The target is an Acinetobacter protein containing a gamma-butyrobetaine hydroxylase-like N-terminal domain, and the binder is a nanobody (VHH).

Target sequence, which may cover just one domain: MQVKPSDIQFDTEHNLIHFVWENEKTVTLSHDQLRQSCPCAFCRYNKIKKLPVTLVEHVHVVELNSQGYGAQICFSDGHDKGIFPWIYIKNMS

Starting nanobody: QVQLVESGGGLVQPGGSLRLSCAASGRTFSKHDMNWVRQPPGKGLEWVSGIKDDGSRTVYADSVEGRFTIIRDNDKKMVYLQMTSLKTEDTAVYYCAKDVYYGYDDEIYVSSEGQGTQVTVSS

Co-folded model of the target and the binder:
Amino acid sequence: MQVKPSDIQFDTEHNLIHFVWENEKTVTLSHDQLRQSCPCAFCRYNKIKKLPVTLVEHVHVVELNSQGYGAQICFSDGHDKGIFPWIYIKNMS
Amino acid sequence: QVQLVESGGGLVQPGGSLRLSCAASGRTFSKHDMNWVRQPPGKGLEWVSGIKDDGSRTVYADSVEGRFTIIRDNDKKMVYLQMTSLKTEDTAVYYCAKDVYYGYDDEIYVSSEGQGTQVTVSS
Repeated sequence: MQVKPSDIQFDTEHNLIHFVWENEKTVTLSHDQLRQSCPCAFCRYNKIKKLPVTLVEHVHVVELNSQGYGAQICFSDGHDKGIFPWIYIKNMS
Repeated sequence: QVQLVESGGGLVQPGGSLRLSCAASGRTFSKHDMNWVRQPPGKGLEWVSGIKDDGSRTVYADSVEGRFTIIRDNDKKMVYLQMTSLKTEDTAVYYCAKDVYYGYDDEIYVSSEGQGTQVTVSS
């Protein structure tokens, strides 16, 4: 079972997202960090195989939908296949 | 919601071939990447292969690359796994899955899967 953060704060001034768990360390991530770390099967495959990845400039999160065990995060490059488990996000710091 | 039904498993000799089928229901089948995962006896889930929603790209685990082929037919809402050169190590329950995600420790999460189909490779 994965513990959902108590708050998710979009810091538009610095283009960061703060994932807050009460009485625990806040995990702060940029939009690019999230995109580069997408845990879907194809993104995972590309990372394992060290395939050439065109840097996608100006990627930002356009939608974040809480799911039971994680968040669906949709990006401005059209990538919407990523569900980020809460434990995965918590360990990205 | 997509429901998935796997079939085509059975008992086969090493070096043999099988074709697994996955019948999907639901209007959104063509919007989802599709995957095969398997569970060998006494072990956890192992990702086998994936195919993009439009079929434009296929990817395979190293253990099956060159032997297995994933295919989809969006008109018929079907996913297939063509298996050749089967080995005893391929013995497992095979599941068709919509969403496959990797966790921090490479643990696999699936959000939708069928009942599975047994493949047994034994002489």

The site combines a loop and helix running from target P39 to L51 with two other stretches, Q67 to Y69 and K81 to N91. It mixes nonpolar and aromatic side chains (A41, F42, Y45, Y69, I83) with positive charges (R44, K49, K81).

All structures and binding effects here are computed, and however reasonable they look, none has been measured. Numbering is sequential along each chain and follows no antibody scheme. Each variant is built on the current lead, initially the starting nanobody, and compared with it.

## S111Y

What happens when S111Y replaces a small binder side chain with an aromatic one? Predicted affinity stays about the same, and the substitution is not kept. Serine only grazes target Y69, whereas tyrosine packs against it. Binder D53 also gains packing on target K81, but binder V100 loses its backbone hydrogen bond with target A41, so the changes may cancel.

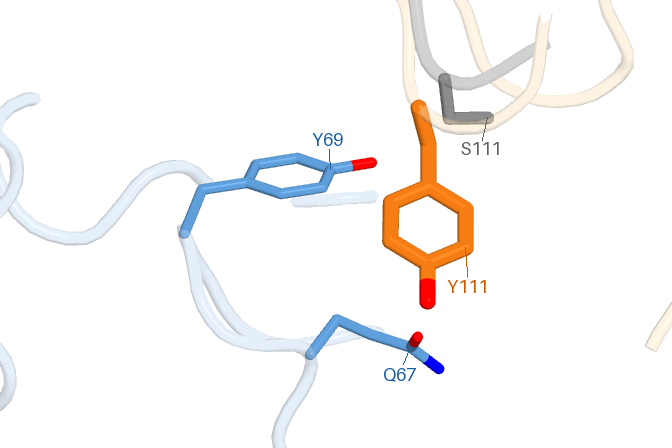
S111Y beside target Q67 and Y69, with the old side chain in gray, the new one in orange and target residues in blue. Throughout, dashed lines are the polar contacts of just the one model drawn; the text counts only contacts that most of the models share.

## I108V

Does removing one carbon with I108V matter? Predicted affinity is essentially unchanged, so the current lead stays. Neither side chain makes a lasting contact with the target, which probably explains the indifference.

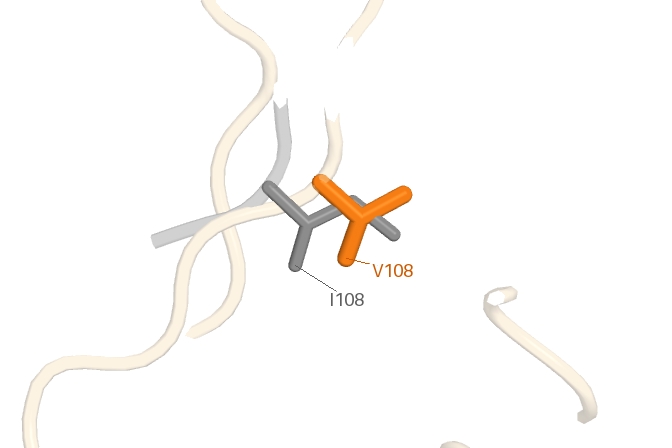
I108V, with no target residue near enough to be drawn.

## Y102S

How does the binder fare when Y102S removes a ring? Predicted affinity holds level, and the variant is set aside. Serine keeps tyrosine's backbone hydrogen bond with target P39 and still lies against R44. Packing on target A41 goes, as does the salt bridge from binder D106 to target R44. The backbone bond, which needs no ring, may supply much of this position's value.

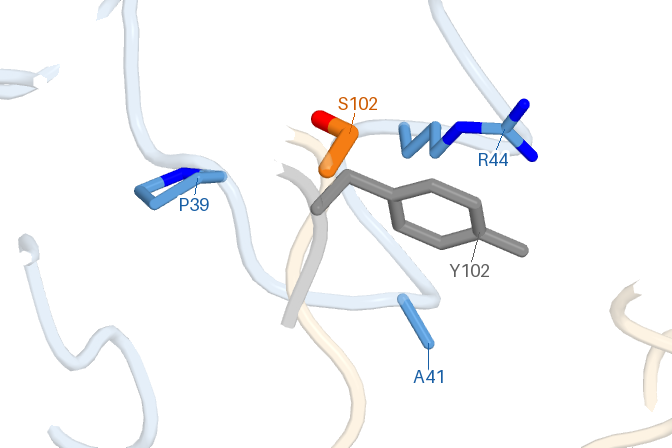
Y102S with target P39, A41 and R44.

## V100I

What does a little more bulk from V100I do? There is no clear change in predicted affinity, and valine stays. Both residues rest on target A41, but the isoleucine variant lacks the hydrogen bond between the two backbones. The extra carbon finds no new partner.

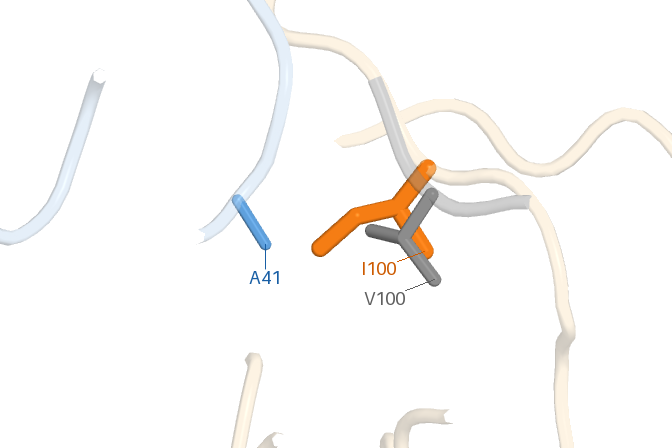
V100I next to target A41.

## V100G

And if V100G removes that side chain altogether? Predicted affinity is again about the same, leaving the current lead in place. Glycine gives up both the packing and the hydrogen bond with target A41, and merely brushes P39, C40 and A41. The contacts do not explain why this costs so little, but both substitutions suggest a tolerant position.

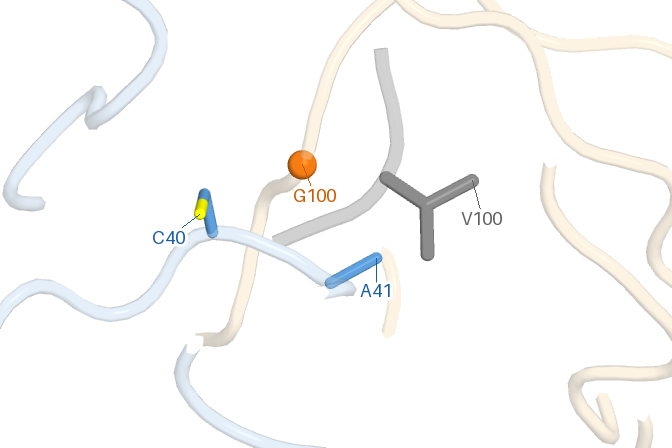
V100G near target C40 and A41.

## D33T + K52W + R57F

What comes of exchanging three charged residues for neutral ones in D33T + K52W + R57F? Predicted affinity falls, and none is carried forward. In the current lead all three pack on target F42, while D33 also meets target K81 and R57 hydrogen-bonds to target N46. The variant cannot be placed reliably, so its contacts are unknown. The new rings may crowd F42, or the lost polar groups may matter, but no single substitution can be blamed.

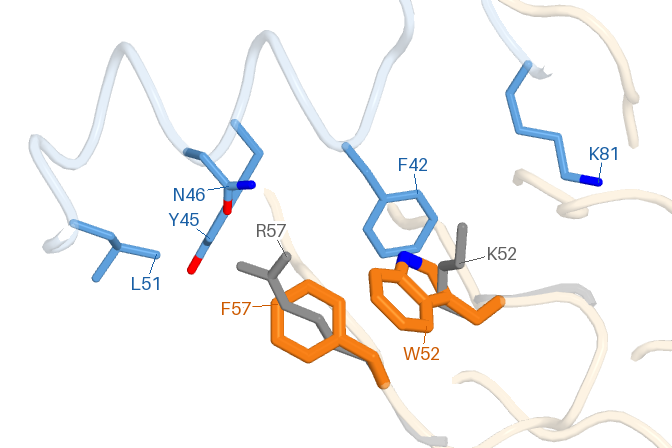
R57F and K52W laid onto the earlier design's pose, with target F42, Y45, N46, L51 and K81.

## Y101F + Y102R + S111Y

How does Y101F + Y102R + S111Y, which alters the binder's long third loop, compare? Predicted affinity rises, and this variant becomes the current lead with all three substitutions.

Where Y101 packs only on target I83, phenylalanine also reaches P39 and C40. Arginine at 102 keeps the backbone bond with target P39 and the packing on R44, and Y111 settles against target Y69. Binder V100 loses its backbone bond with target A41. Broader packing at 101 may help, but the credit cannot be divided, beyond noting that S111Y alone is neutral.

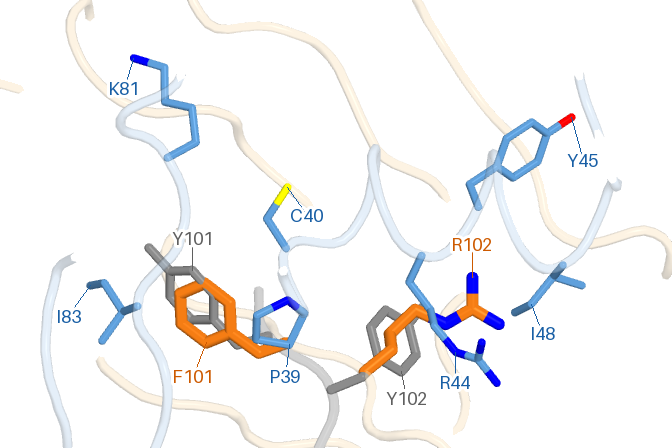
Y101F and Y102R among target residues including P39, C40, R44 and I83.

## F101D

What if F101D puts a short acid in place of that ring? Predicted affinity is much higher, and D101 joins the current lead. Phenylalanine offers only packing, on target P39, C40 and I83. Aspartate packs on P39, Y69 and I83, and hydrogen-bonds to Y69 and the backbone of I83.

Nearby, binder V100 regains its backbone bond with target A41, binder Y109 packs on target Y69, and binder Y111 hydrogen-bonds to target Q67. The likely lesson is that a patch that looks nonpolar can hold hydrogen-bond donors, which a carboxylate satisfies and a phenyl ring cannot.

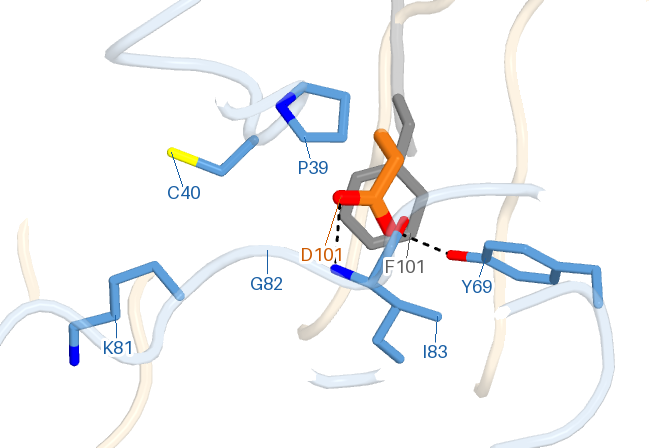
F101D with target P39, C40, Y69, K81, G82 and I83.

## Y111P

What is the effect of introducing proline with Y111P? Predicted affinity falls sharply, so tyrosine is retained. It hydrogen-bonds to target Q67 and spreads over Q67, G68, Y69 and I83, while proline hardly reaches Y69.

Binder K31, W47 and D101 also lose contacts with target K81, A41 and Y69, respectively, and a salt bridge gained between binder D106 and target R44 does not compensate. Although neutral when first tried, Y111 now appears important, though proline may also distort the backbone.

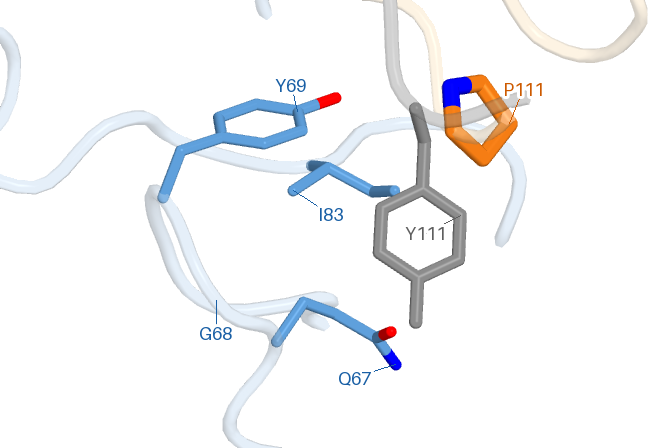
Y111P facing target Q67, G68, Y69 and I83.

## Y109T

Y109T keeps a hydroxyl on a smaller side chain; what follows? Predicted affinity is far lower, and the current lead stands. Tyrosine lies against target Y69 and P85, whereas the threonine variant yields no trustworthy binding arrangement. Threonine is probably too short to cover these two rings.

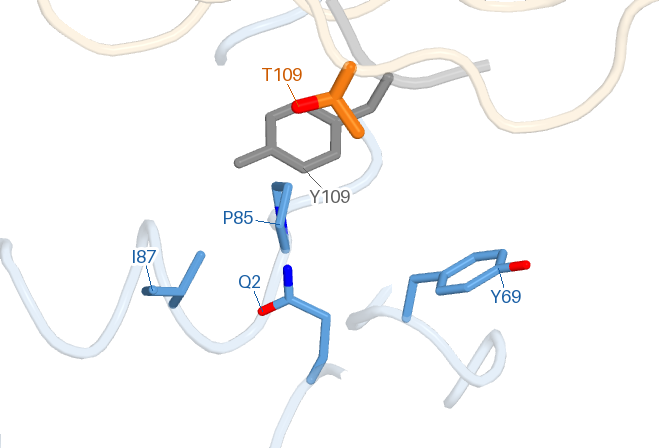
Y109T with target Q2, Y69, P85 and I87.

## R57I

How does trading a charge for a nonpolar branch in R57I turn out? Predicted affinity is lower, and arginine remains. Both side chains pack on target F42, but only arginine hydrogen-bonds to N46. Its polar tip seems useful, which also fits the decline of the variant containing R57F.

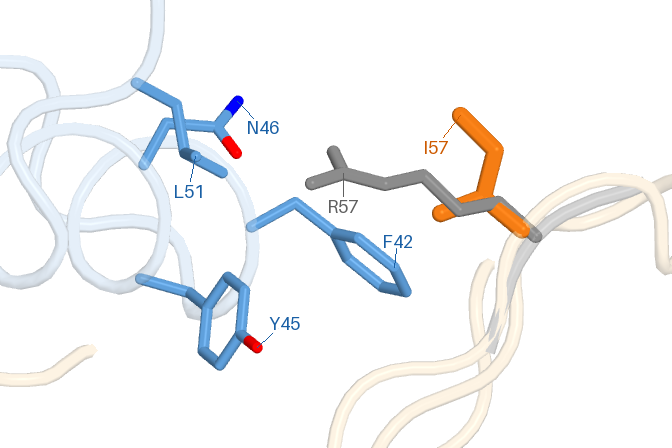
R57I beside target F42, Y45, N46 and L51.

## D33Q

What happens when D33Q swaps an acid for a longer, neutral amide? Predicted affinity falls steeply, and the variant is dropped. Aspartate sits against target F42 and K81; with glutamine, the binder's placement is too uncertain to read contacts. A short, negative side chain plausibly suits the space beside that lysine, though size and charge are not separated here.

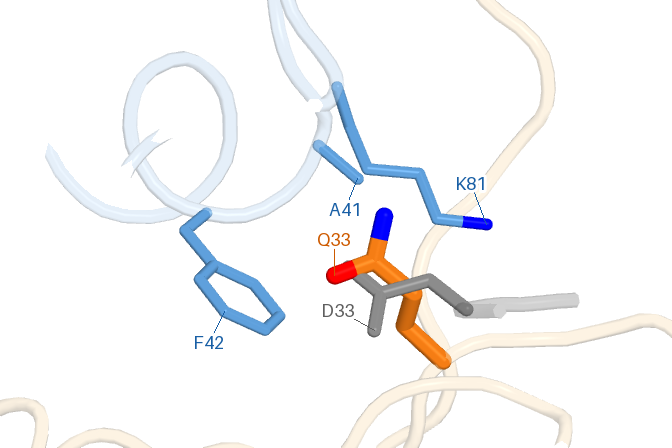
D33Q near target A41, F42 and K81.

## Y104G

Does stripping a side chain with Y104G make a difference? Predicted affinity is much lower, so Y104 stays. Tyrosine packs on target Y88 and N91, while glycine holds no stable contact. Binder W47 and R102 also lose their packing on target A41, and R102 loses a backbone hydrogen bond to target R44. The ring may both supply contact and steady a loop that glycine loosens.

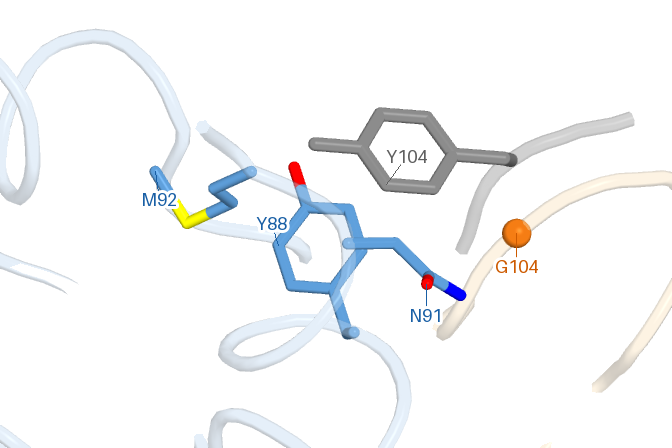
Y104G with target Y88, N91 and M92.

## R102F

What does returning a ring to position 102 through R102F do? Predicted affinity rises, making this the current lead. Like arginine, phenylalanine bonds backbone to backbone with target P39 and packs on A41 and R44. A backbone hydrogen bond to R44 goes, but binder D106 gains a salt bridge with that residue.

Removing a positive charge beside target R44 may relieve repulsion. Since serine roughly matches tyrosine in the starting design, the ring itself need not be the reason.

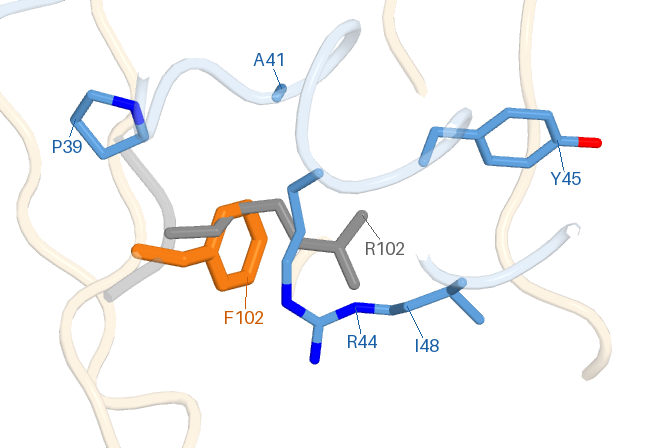
R102F with target P39, A41, R44, Y45 and I48.

## N35D + I51L + G103E

How does N35D + I51L + G103E, with two new acids, perform? Predicted affinity falls a long way, and all three are discarded. Binder positions 35 and 51 only skim target A41 and F42, respectively, before and after. Glutamate at 103 packs on target I87 and Y88, where glycine scarcely meets Y88.

Meanwhile, binder Y109 loses a backbone hydrogen bond to target Y69, and binder Y111 stops packing on target G68. The loop may shift, or the other two substitutions may disturb the nanobody's interior; the cause is not isolated.

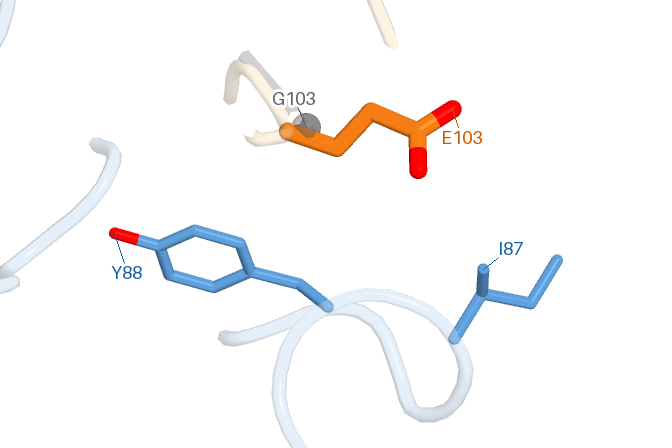
G103E beside target I87 and Y88.

## F102E

What results from placing a negative charge at 102 with F102E? Predicted affinity is far lower, and phenylalanine is kept. F102 has its backbone bond with target P39 and rests on A41 and R44, but no dependable complex emerges for glutamate. Attraction to R44 might be expected, so the contacts leave this unexplained. Partly burying a charge, or adding one to an already acidic loop, may be costly.

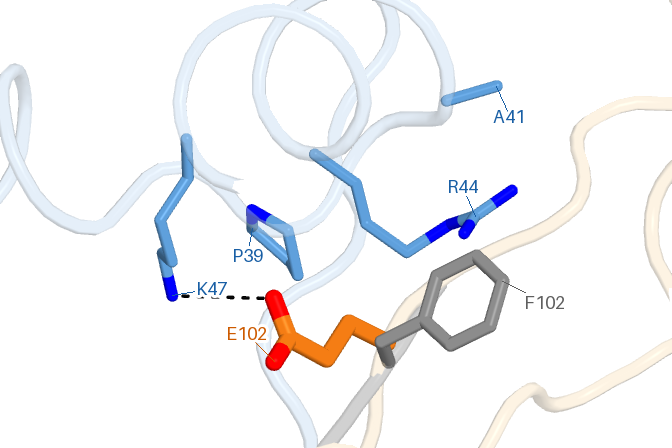
F102E with target P39, A41, R44 and K47.

## The final design

The best design overall is the R102F variant, which carries Y101D + Y102F + S111Y relative to the start. Its predicted affinity is far higher than the starting nanobody's, and its interface is modelled with confidence.

Final sequence: QVQLVESGGGLVQPGGSLRLSCAASGRTFSKHDMNWVRQPPGKGLEWVSGIKDDGSRTVYADSVEGRFTIIRDNDKKMVYLQMTSLKTEDTAVYYCAKDVDFGYDDEIYVYSEGQGTQVTVSS

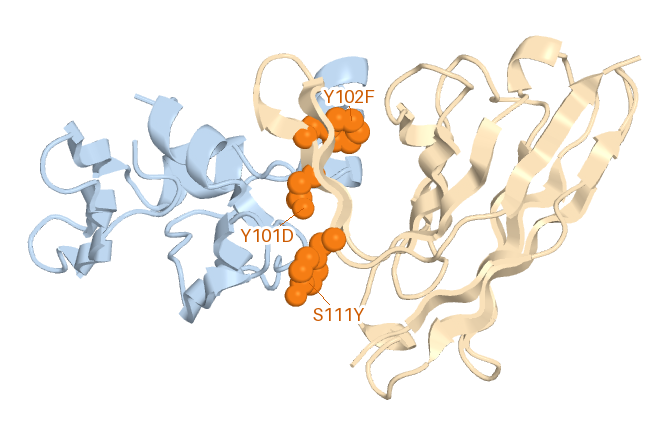
The whole final complex, with the target in pale blue, the binder in pale orange and side chains that differ from the start as orange spheres.

## What this target wants

The predictions favor aspartate at binder position 101, where it hydrogen-bonds to target Y69 and the backbone of C40 and I83. Around it they favor aromatic residues: binder Y104 on target Y88 and N91, Y109 on target Y69 and P85, and Y111 across target Q67 to Y69 and I83. Binder position 102 appears to prefer an uncharged side chain, with phenylalanine ahead of both arginine and glutamate.

Around target F42, they favor keeping the binder's short, acidic D33 and hydrogen-bonding R57. Binder D53, D62 and D106 form modelled salt bridges with target K81, K49 and R44, respectively, though none is tested by substitution.

Binder positions 100 and 108 tolerate the substitutions tried in the starting design. The predictions argue against shrinking 104 or 109, proline at 111, glutamate at 102, glutamine at 33 and isoleucine at 57, and against the combinations D33T + K52W + R57F and N35D + I51L + G103E.